The target is a VRR-NUC domain-containing protein from Staphylococcaceae. Its binding site is a mostly helical surface, rich in charged side chains and bordered by loops, and the binder is an antibody Fv.

Target sequence: MRENKIEQHLKNEIEKMNGMCLKFTSSIRGVPDRIILLPENRIYFVELKNEKGRLSKTQKYVHKQFKKLGVHVYVPYSKSEVDKFIDEVCKNGN

Starting antibody: VH: QVQLVQSGAEVKKPGASVKVSCKAFGYTFTYYHIHWVRQAPGQGLEWVGWITVLLDKTRYAQKFQGRVTMTRDTSISTAYMELSRLRSDDTAVYYCARDKNTFGSSLGSWGQGTMVTVSS VL: DIQMTQSPSSVSASVGDRVTIACQASQYISYYLNWYQQRPGKAPQLLIYKASSLQSGVPSRFSGSGSGTDFTLTINSLQPEDFATYYCQQDEGTVLTFGGGTKLEIK

The predicted pose of the binder on its target:
Amino acid sequence: MRENKIEQHLKNEIEKMNGMCLKFTSSIRGVPDRIILLPENRIYFVELKNEKGRLSKTQKYVHKQFKKLGVHVYVPYSKSEVDKFIDEVCKNGN
Amino acid sequence: QVQLVQSGAEVKKPGASVKVSCKAFGYTFTYYHIHWVRQAPGQGLEWVGWITVLLDKTRYAQKFQGRVTMTRDTSISTAYMELSRLRSDDTAVYYCARDKNTFGSSLGSWGQGTMVTVSS
Amino acid sequence: DIQMTQSPSSVSASVGDRVTIACQASQYISYYLNWYQQRPGKAPQLLIYKASSLQSGVPSRFSGSGSGTDFTLTINSLQPEDFATYYCQQDEGTVLTFGGGTKLEIK
């Protein structure tokens, strides 16, 4: 319910935006677990955590490598933080 | 300018089906959802469901599950709502509306409405 | 489903008046709340989204407030074109629901 409920909330909100919220996988461990595709060439990486979750050392390392390429990984820990991500980050395209 | 143009009024008998069309103009049709909302005479607004135009996925209000089908034809930028096994309390104006797709599900552009009358 | 209760069901007012319309959700919906205006014989039009954000082209005399379960639409200095029916609508989940409407009539 905790991570699963936050995940379902993100999926629902992205679907409302006519987007795709896909599982992201790689042979490299520690990659973000979601890639989000929105109309007008908007792409985001998200690592979902519950309220008590933490980034592993491997995740922190890989997120840092993403940052070196100019790619930010968003890490919401709650439904409220998902809402902020949607409202403040994903609306960018106008 | 965004515009949604709906098919004309329909008169149907109980037990029949109706299919309402909604043709979109002035924007990239696949980028936005289409919702369907109805309003019985003298009554409020009632959400019927929506379709993701890009992905062809649907969600329906529980009340309409099993009787409604929403489709689209992206080659002609047209959405459809079909309601089957009609009864007299399905008499209403049926609107299509475009989601803003910027936050939540807010309906920023509406068609002119299609009156569907169900009478024996 | 989340029920949306509007009050009052109707209100009479004069041009220039300030009017408030209330909307209450049956459960917590954060700020997932929109407001619509419907003039007689016309399709609804979006006024407010995200509880308080003004839709493009909507006059600034319209404002929305609230979060959680209790929301308010305020119309300052009513104009003749504002006499219409107003609906709130929640979009917190994947099922949308509307309030019953508030008819604003000229006195």

The site includes the target's helical residues N12, E13, E15, K16 and M17, with N18 and P39 in loops. Numbering runs sequentially along each chain and follows no antibody scheme. Every structure and binding effect described here is a computational prediction, not a measurement. Each design is made from, and compared with, the baseline: the best design so far, initially the starting antibody.

## Design 1

What happens with heavy-chain W50R and light-chain K50R?

Result: The pair is predicted to weaken binding greatly, and no reliable pose emerges. In the baseline, heavy-chain W50 rests against target E15, while light-chain K50 forms a salt bridge with target D87 near target K91. Arginine keeps the lysine's charge but cannot reproduce the tryptophan's broad ring, though either substitution could be responsible.

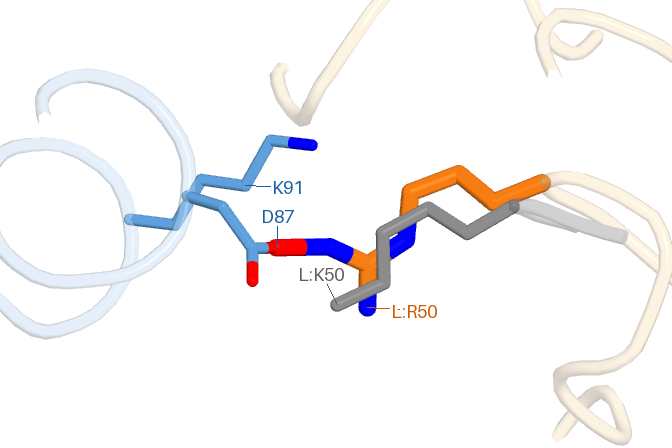
Light-chain K50R beside target D87 and K91, with the old side chain gray, the new one orange and target residues blue. Each close-up shows one of several predicted models, with close polar atoms joined by dashes; the text counts only contacts that most of the models share.

## Design 2

How does the heavy-chain CDR-H3 loop respond to F103Y and G104T?

Result: This design scores far below the baseline. Heavy-chain F103 originally lies against target D87, and G104 grazes target E13 and K16. Both substitutions add bulk and a hydroxyl, which may crowd the loop, but the new complex is too uncertain to confirm this.

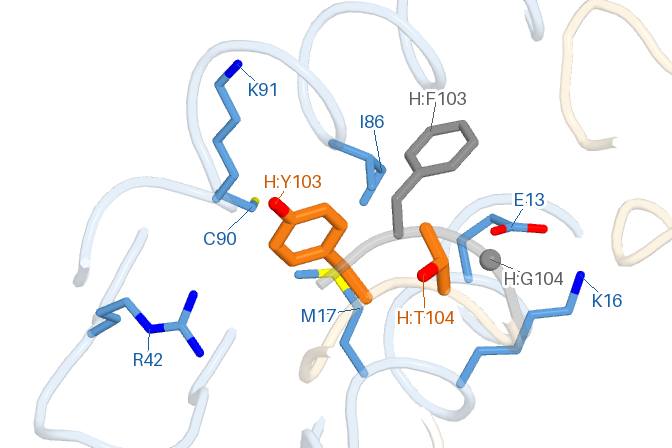
Heavy-chain F103Y and G104T, with target residues including E13, K16 and M17.

## Design 3

What if heavy-chain F103Y is paired with heavy-chain L55D?

Result: Binding is predicted to be much worse, with no dependable placement of the antibody. Heavy-chain L55, in CDR-H2, makes a hydrophobic contact with target M20 in the baseline. A charged aspartate probably suits that neighbor poorly, although its effect cannot be separated from that of F103Y.

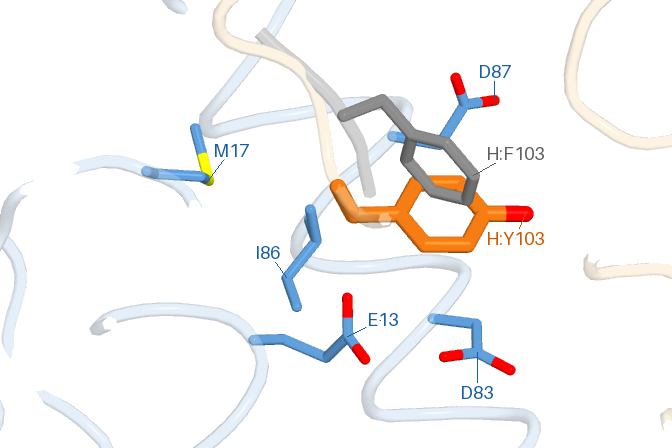
Heavy-chain F103Y near target E13, M17, D83, I86 and D87.

## Design 4

How do heavy-chain S105H and light-chain E92Q fare?

Result: The design is far inferior by the score, and its pose is unresolved. Light-chain E92, in CDR-L3, forms a salt bridge with target K79 that neutral glutamine cannot keep. Histidine also enlarges heavy-chain position 105, which only brushes target K16. Either change might contribute.

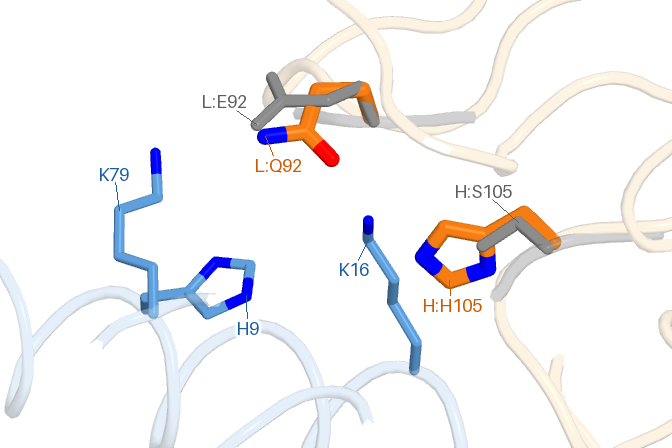
Light-chain E92Q and heavy-chain S105H, with target H9, K16 and K79.

## Design 5

What does heavy-chain F103Y do alone?

Result: It is predicted to impair binding severely, enough that it could account for designs 2 and 3. Tyrosine adds only a hydroxyl to the ring that meets target D87. That group may be awkward to accommodate, but there is no trustworthy pose to show why.

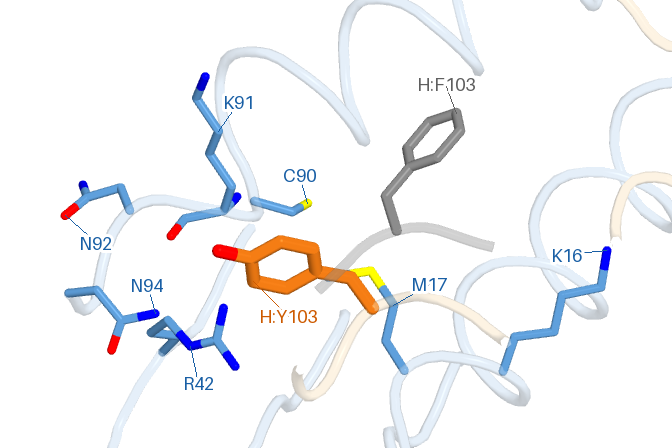
Heavy-chain F103Y, with target residues including K16, M17 and K91.

## Design 6

What follows from making Y32N in both the heavy and light chains?

Result: The design scores far below the baseline and cannot be placed reliably. Heavy-chain Y32 hardly reaches target N18, whereas light-chain Y32, in CDR-L1, lies against target E13 and D83 and hydrogen-bonds to D83. Asparagine is polar too, but may be too short to preserve those contacts.

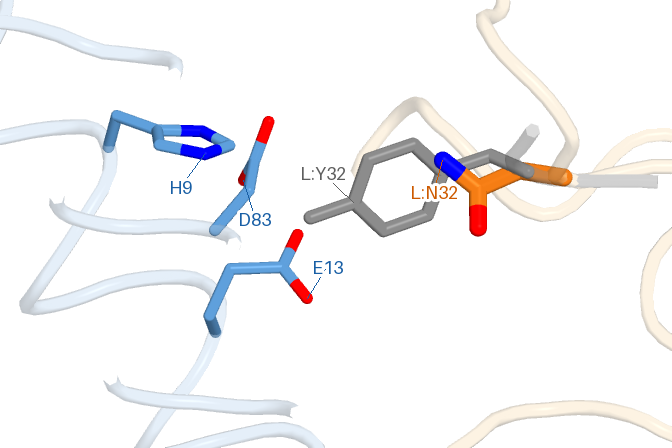
Light-chain Y32N beside target H9, E13 and D83.

## Design 7

What is the effect of light-chain G93A in CDR-L3?

Result: This small substitution is predicted to weaken binding sharply, leaving the pose uncertain. The glycine's backbone hydrogen-bonds to target K16. Alanine has the same backbone groups, so its methyl may instead disturb the loop shape that this baseline uses to reach K16.

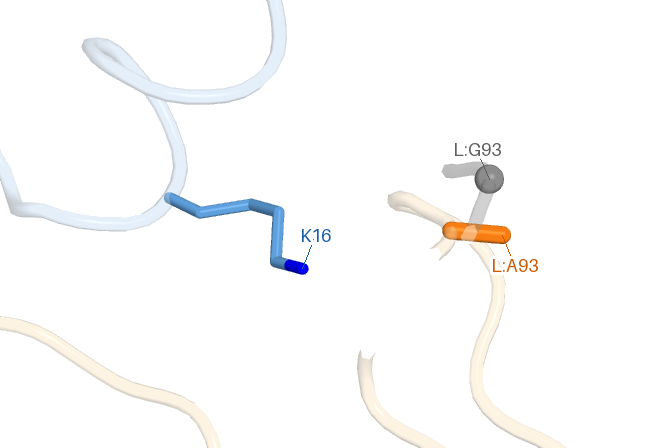
Light-chain G93A beside target K16.

## Design 8

How does the antibody fare with heavy-chain Y32D and S105L plus light-chain Y32W?

Result: It is predicted to bind much worse. The original heavy-chain residues only skim target N18 and K16, respectively, while tryptophan removes the light-chain hydroxyl available to bond with target D83. Without a credible pose, the loss cannot be assigned to any one substitution.

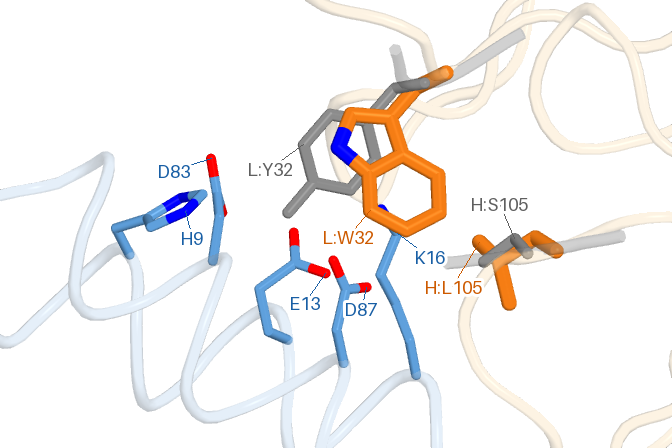
Light-chain Y32W and heavy-chain S105L, with target H9, E13, K16, D83 and D87.

## Design 9

What comes of combining heavy-chain H33Y, F103Y and G104S?

Result: The combination is far inferior by the score, with no settled geometry. Heavy-chain H33, in CDR-H1, hydrogen-bonds to the target backbone at E15, K16 and N18, an arrangement the longer tyrosine is unlikely to copy. Still, F103Y alone could explain the outcome.

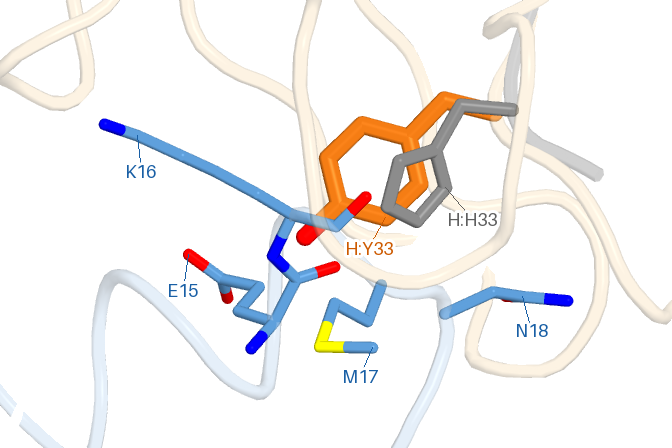
Heavy-chain H33Y, with target E15, K16, M17 and N18.

## Design 10

How does heavy-chain G104Q perform by itself?

Result: It is predicted to impair binding greatly. Glycine sits at the edge of contact with target E13 and K16. Glutamine could in principle bond with either, yet no convincing complex forms, suggesting that the loop needs glycine's small size or flexibility.

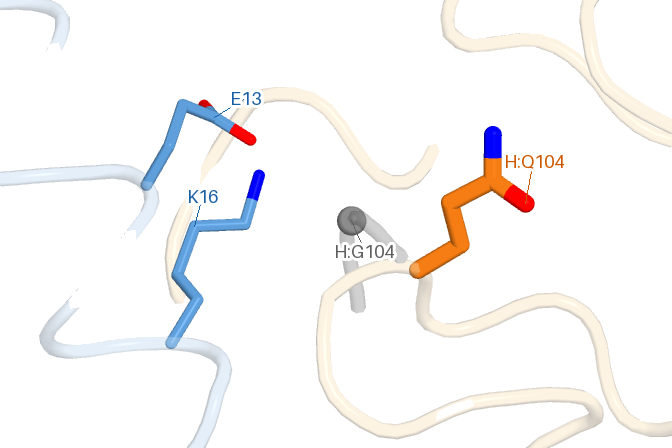
Heavy-chain G104Q beside target E13 and K16.

## Design 11

What about heavy-chain T102S and S105Y with light-chain T94P?

Result: This design scores far below the baseline, which remains the starting antibody. Heavy-chain T102 lightly touches target M17 and K91, S105 brushes target K16, and light-chain T94 rests on target N12. Proline might distort CDR-L3, but the variant's pose is too doubtful to identify a cause.

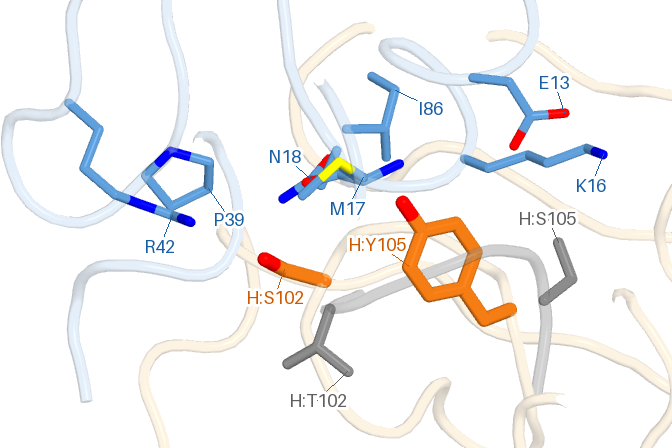
Heavy-chain S105Y and T102S, with target residues including E13, K16, M17 and N18.

## Design 12

What does heavy-chain Y31K do in CDR-H1?

Result: It is predicted to strengthen binding greatly and becomes the baseline. Tyrosine lies against target P39 and E40, with a backbone hydrogen bond to target N18. Lysine instead forms a salt bridge with E40.

The pose also shifts. Heavy-chain Y32, V53 and L54 gain backbone hydrogen bonds to target N18, while heavy-chain H33 loses its bonds to target E15 and N18 and its packing on N18. The gain may reflect both the charge pairing and this resettling.

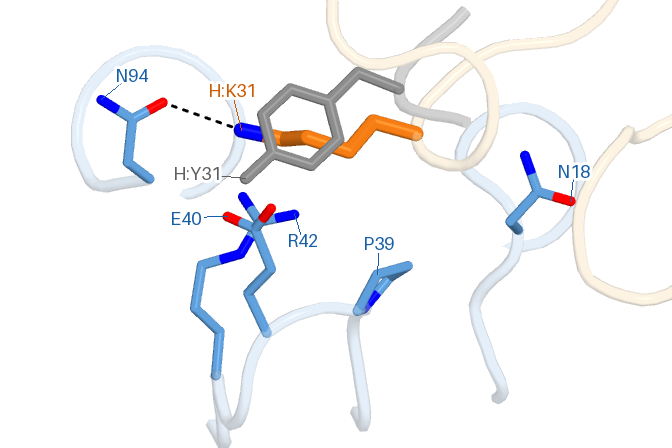
Heavy-chain Y31K, with target residues including N18, P39 and E40.

## Design 13

With heavy-chain K31 in place, how do heavy-chain T52S and F103Y plus light-chain G93T fare?

Result: The design is predicted to bind much worse. Heavy-chain S52 gains a hydrogen bond to target N18, but light-chain T93 loses glycine's backbone bond to target K16. In this baseline, heavy-chain F103 lies against target D83, I86 and D87, with a backbone bond to D87; tyrosine moves to target M17 and K91. As the pose shifts, heavy-chain Y32, V53 and L54 lose their bonds to N18, and new ones from heavy-chain K31 and H33 apparently do not compensate.

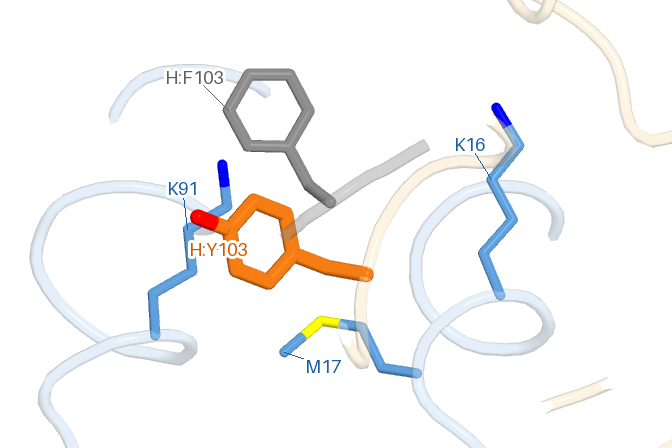
Heavy-chain F103Y beside target K16, M17 and K91.

## Design 14

How does heavy-chain F103Y behave alone on this baseline?

Result: It is again far inferior by the score. The ring moves to target M17 and K91, and heavy-chain Y32, V53 and L54 lose the same bonds to target N18. F103Y is therefore sufficient for a large predicted loss, so design 13 says little about its companions.

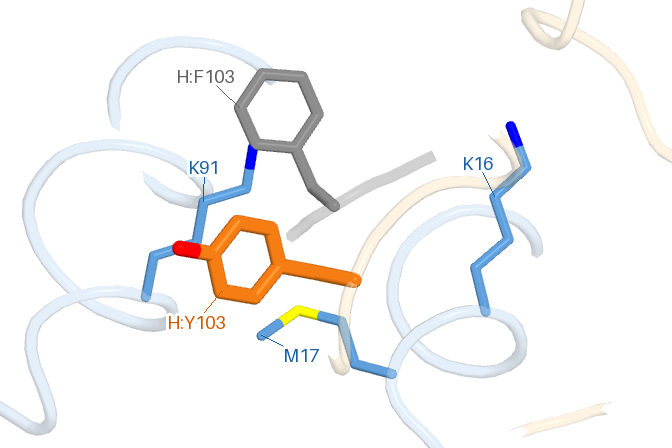
Heavy-chain F103Y, with target K16, M17 and K91 drawn.

## Design 15

What happens when heavy-chain T52S is joined by heavy-chain S105F?

Result: The pair is predicted to improve binding, and both substitutions enter the baseline. In CDR-H2, serine hydrogen-bonds to target N18, which threonine only grazes. Position 105 trades a hydrogen bond to target K16 for packing against it, plausibly along the lysine's hydrocarbon stem.

In the shifted pose, heavy-chain K31 bonds to target N18, and heavy-chain H33 and K57 re-engage target E15. Heavy-chain T30 and Y32 lose bonds to N18, and H33 loses its bond to K16. Neither substitution is tested alone, so the credit cannot be divided.

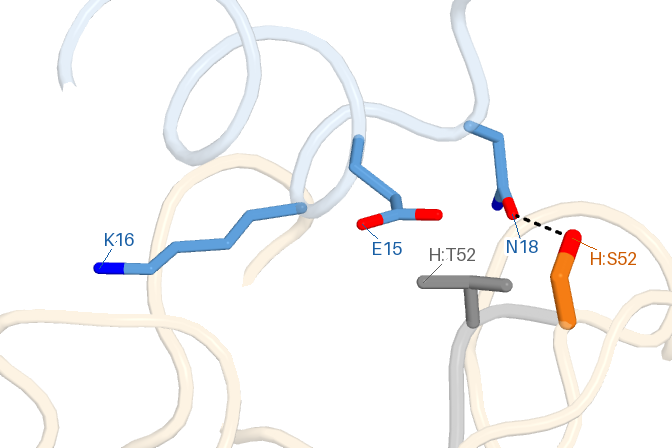
Heavy-chain T52S beside target E15, K16 and N18.

## Design 16

What do heavy-chain D99P and light-chain Y32K and G93T do together?

Result: The design scores above the baseline, and all three are kept. Light-chain position 32 gives up packing on target H9 and a hydrogen bond to target D83 for a salt bridge with target E13, despite the nearby positive charge of target K16. Light-chain K50 also no longer sits close to the like-charged target K91.

These electrostatic changes may help, but none is isolated. Heavy-chain position 99 has no stable target contact before or after. Light-chain position 93 only skims target N12 and K16 as either residue, so threonine may be tolerated because glycine's backbone bond is already gone.

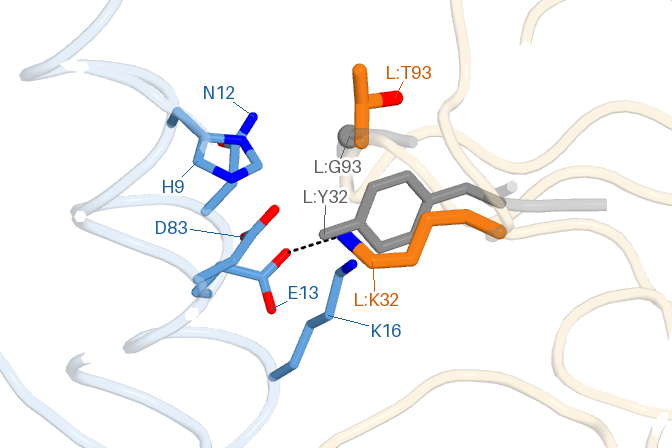
Light-chain Y32K and G93T, with target H9, N12, E13, K16 and D83.

## What the target asks of a binder

Design 16 is the best overall and is predicted to bind far better than the starting antibody, with a confidently modelled interface. It carries heavy-chain Y31K, T52S, D99P and S105F, and light-chain Y32K and G93T.

Final antibody: VH: QVQLVQSGAEVKKPGASVKVSCKAFGYTFTKYHIHWVRQAPGQGLEWVGWISVLLDKTRYAQKFQGRVTMTRDTSISTAYMELSRLRSDDTAVYYCARPKNTFGFSLGSWGQGTMVTVSS VL: DIQMTQSPSSVSASVGDRVTIACQASQYISYKLNWYQQRPGKAPQLLIYKASSLQSGVPSRFSGSGSGTDFTLTINSLQPEDFATYYCQQDETTVLTFGGGTKLEIK

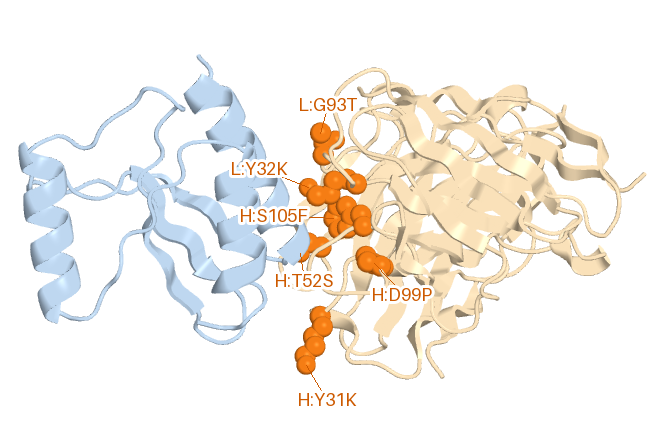
The whole final complex, with the target pale blue, the binder pale orange and side chains that differ from the start as orange spheres.

The predictions favor a binder centered on the target stretch from N12 to N18, with positive side chains facing its acids. Heavy-chain K57 and R59 pair with target E15, against which heavy-chain W50 packs, and light-chain K32 pairs with target E13. Lysine at heavy-chain position 31 is the only substitution predicted to help on its own, although its salt bridge to target E40 is absent from the final model.

Around target N18, the models favor hydrogen bonds from heavy-chain S52 and the K31 backbone, flanked by hydrophobic L54 and L55. Heavy-chain H33 bonds to the target backbone at E15. Target K16 is held by packing from heavy-chain H33 and F105 and light-chain T94, and by a backbone bond from light-chain D91.

The predictions also favor keeping phenylalanine at heavy-chain position 103 and glycine at 104. The clearest substitutions to avoid are heavy-chain F103Y and G104Q, and light-chain G93A while that glycine bonds to target K16. The final F103 rests on target M17 and K91 just as the disfavored tyrosine does, so those contacts alone do not explain the preference. Substitutions that lose only in combination remain open questions, since heavy-chain T52S and light-chain G93T each appear in both a losing design and the best one.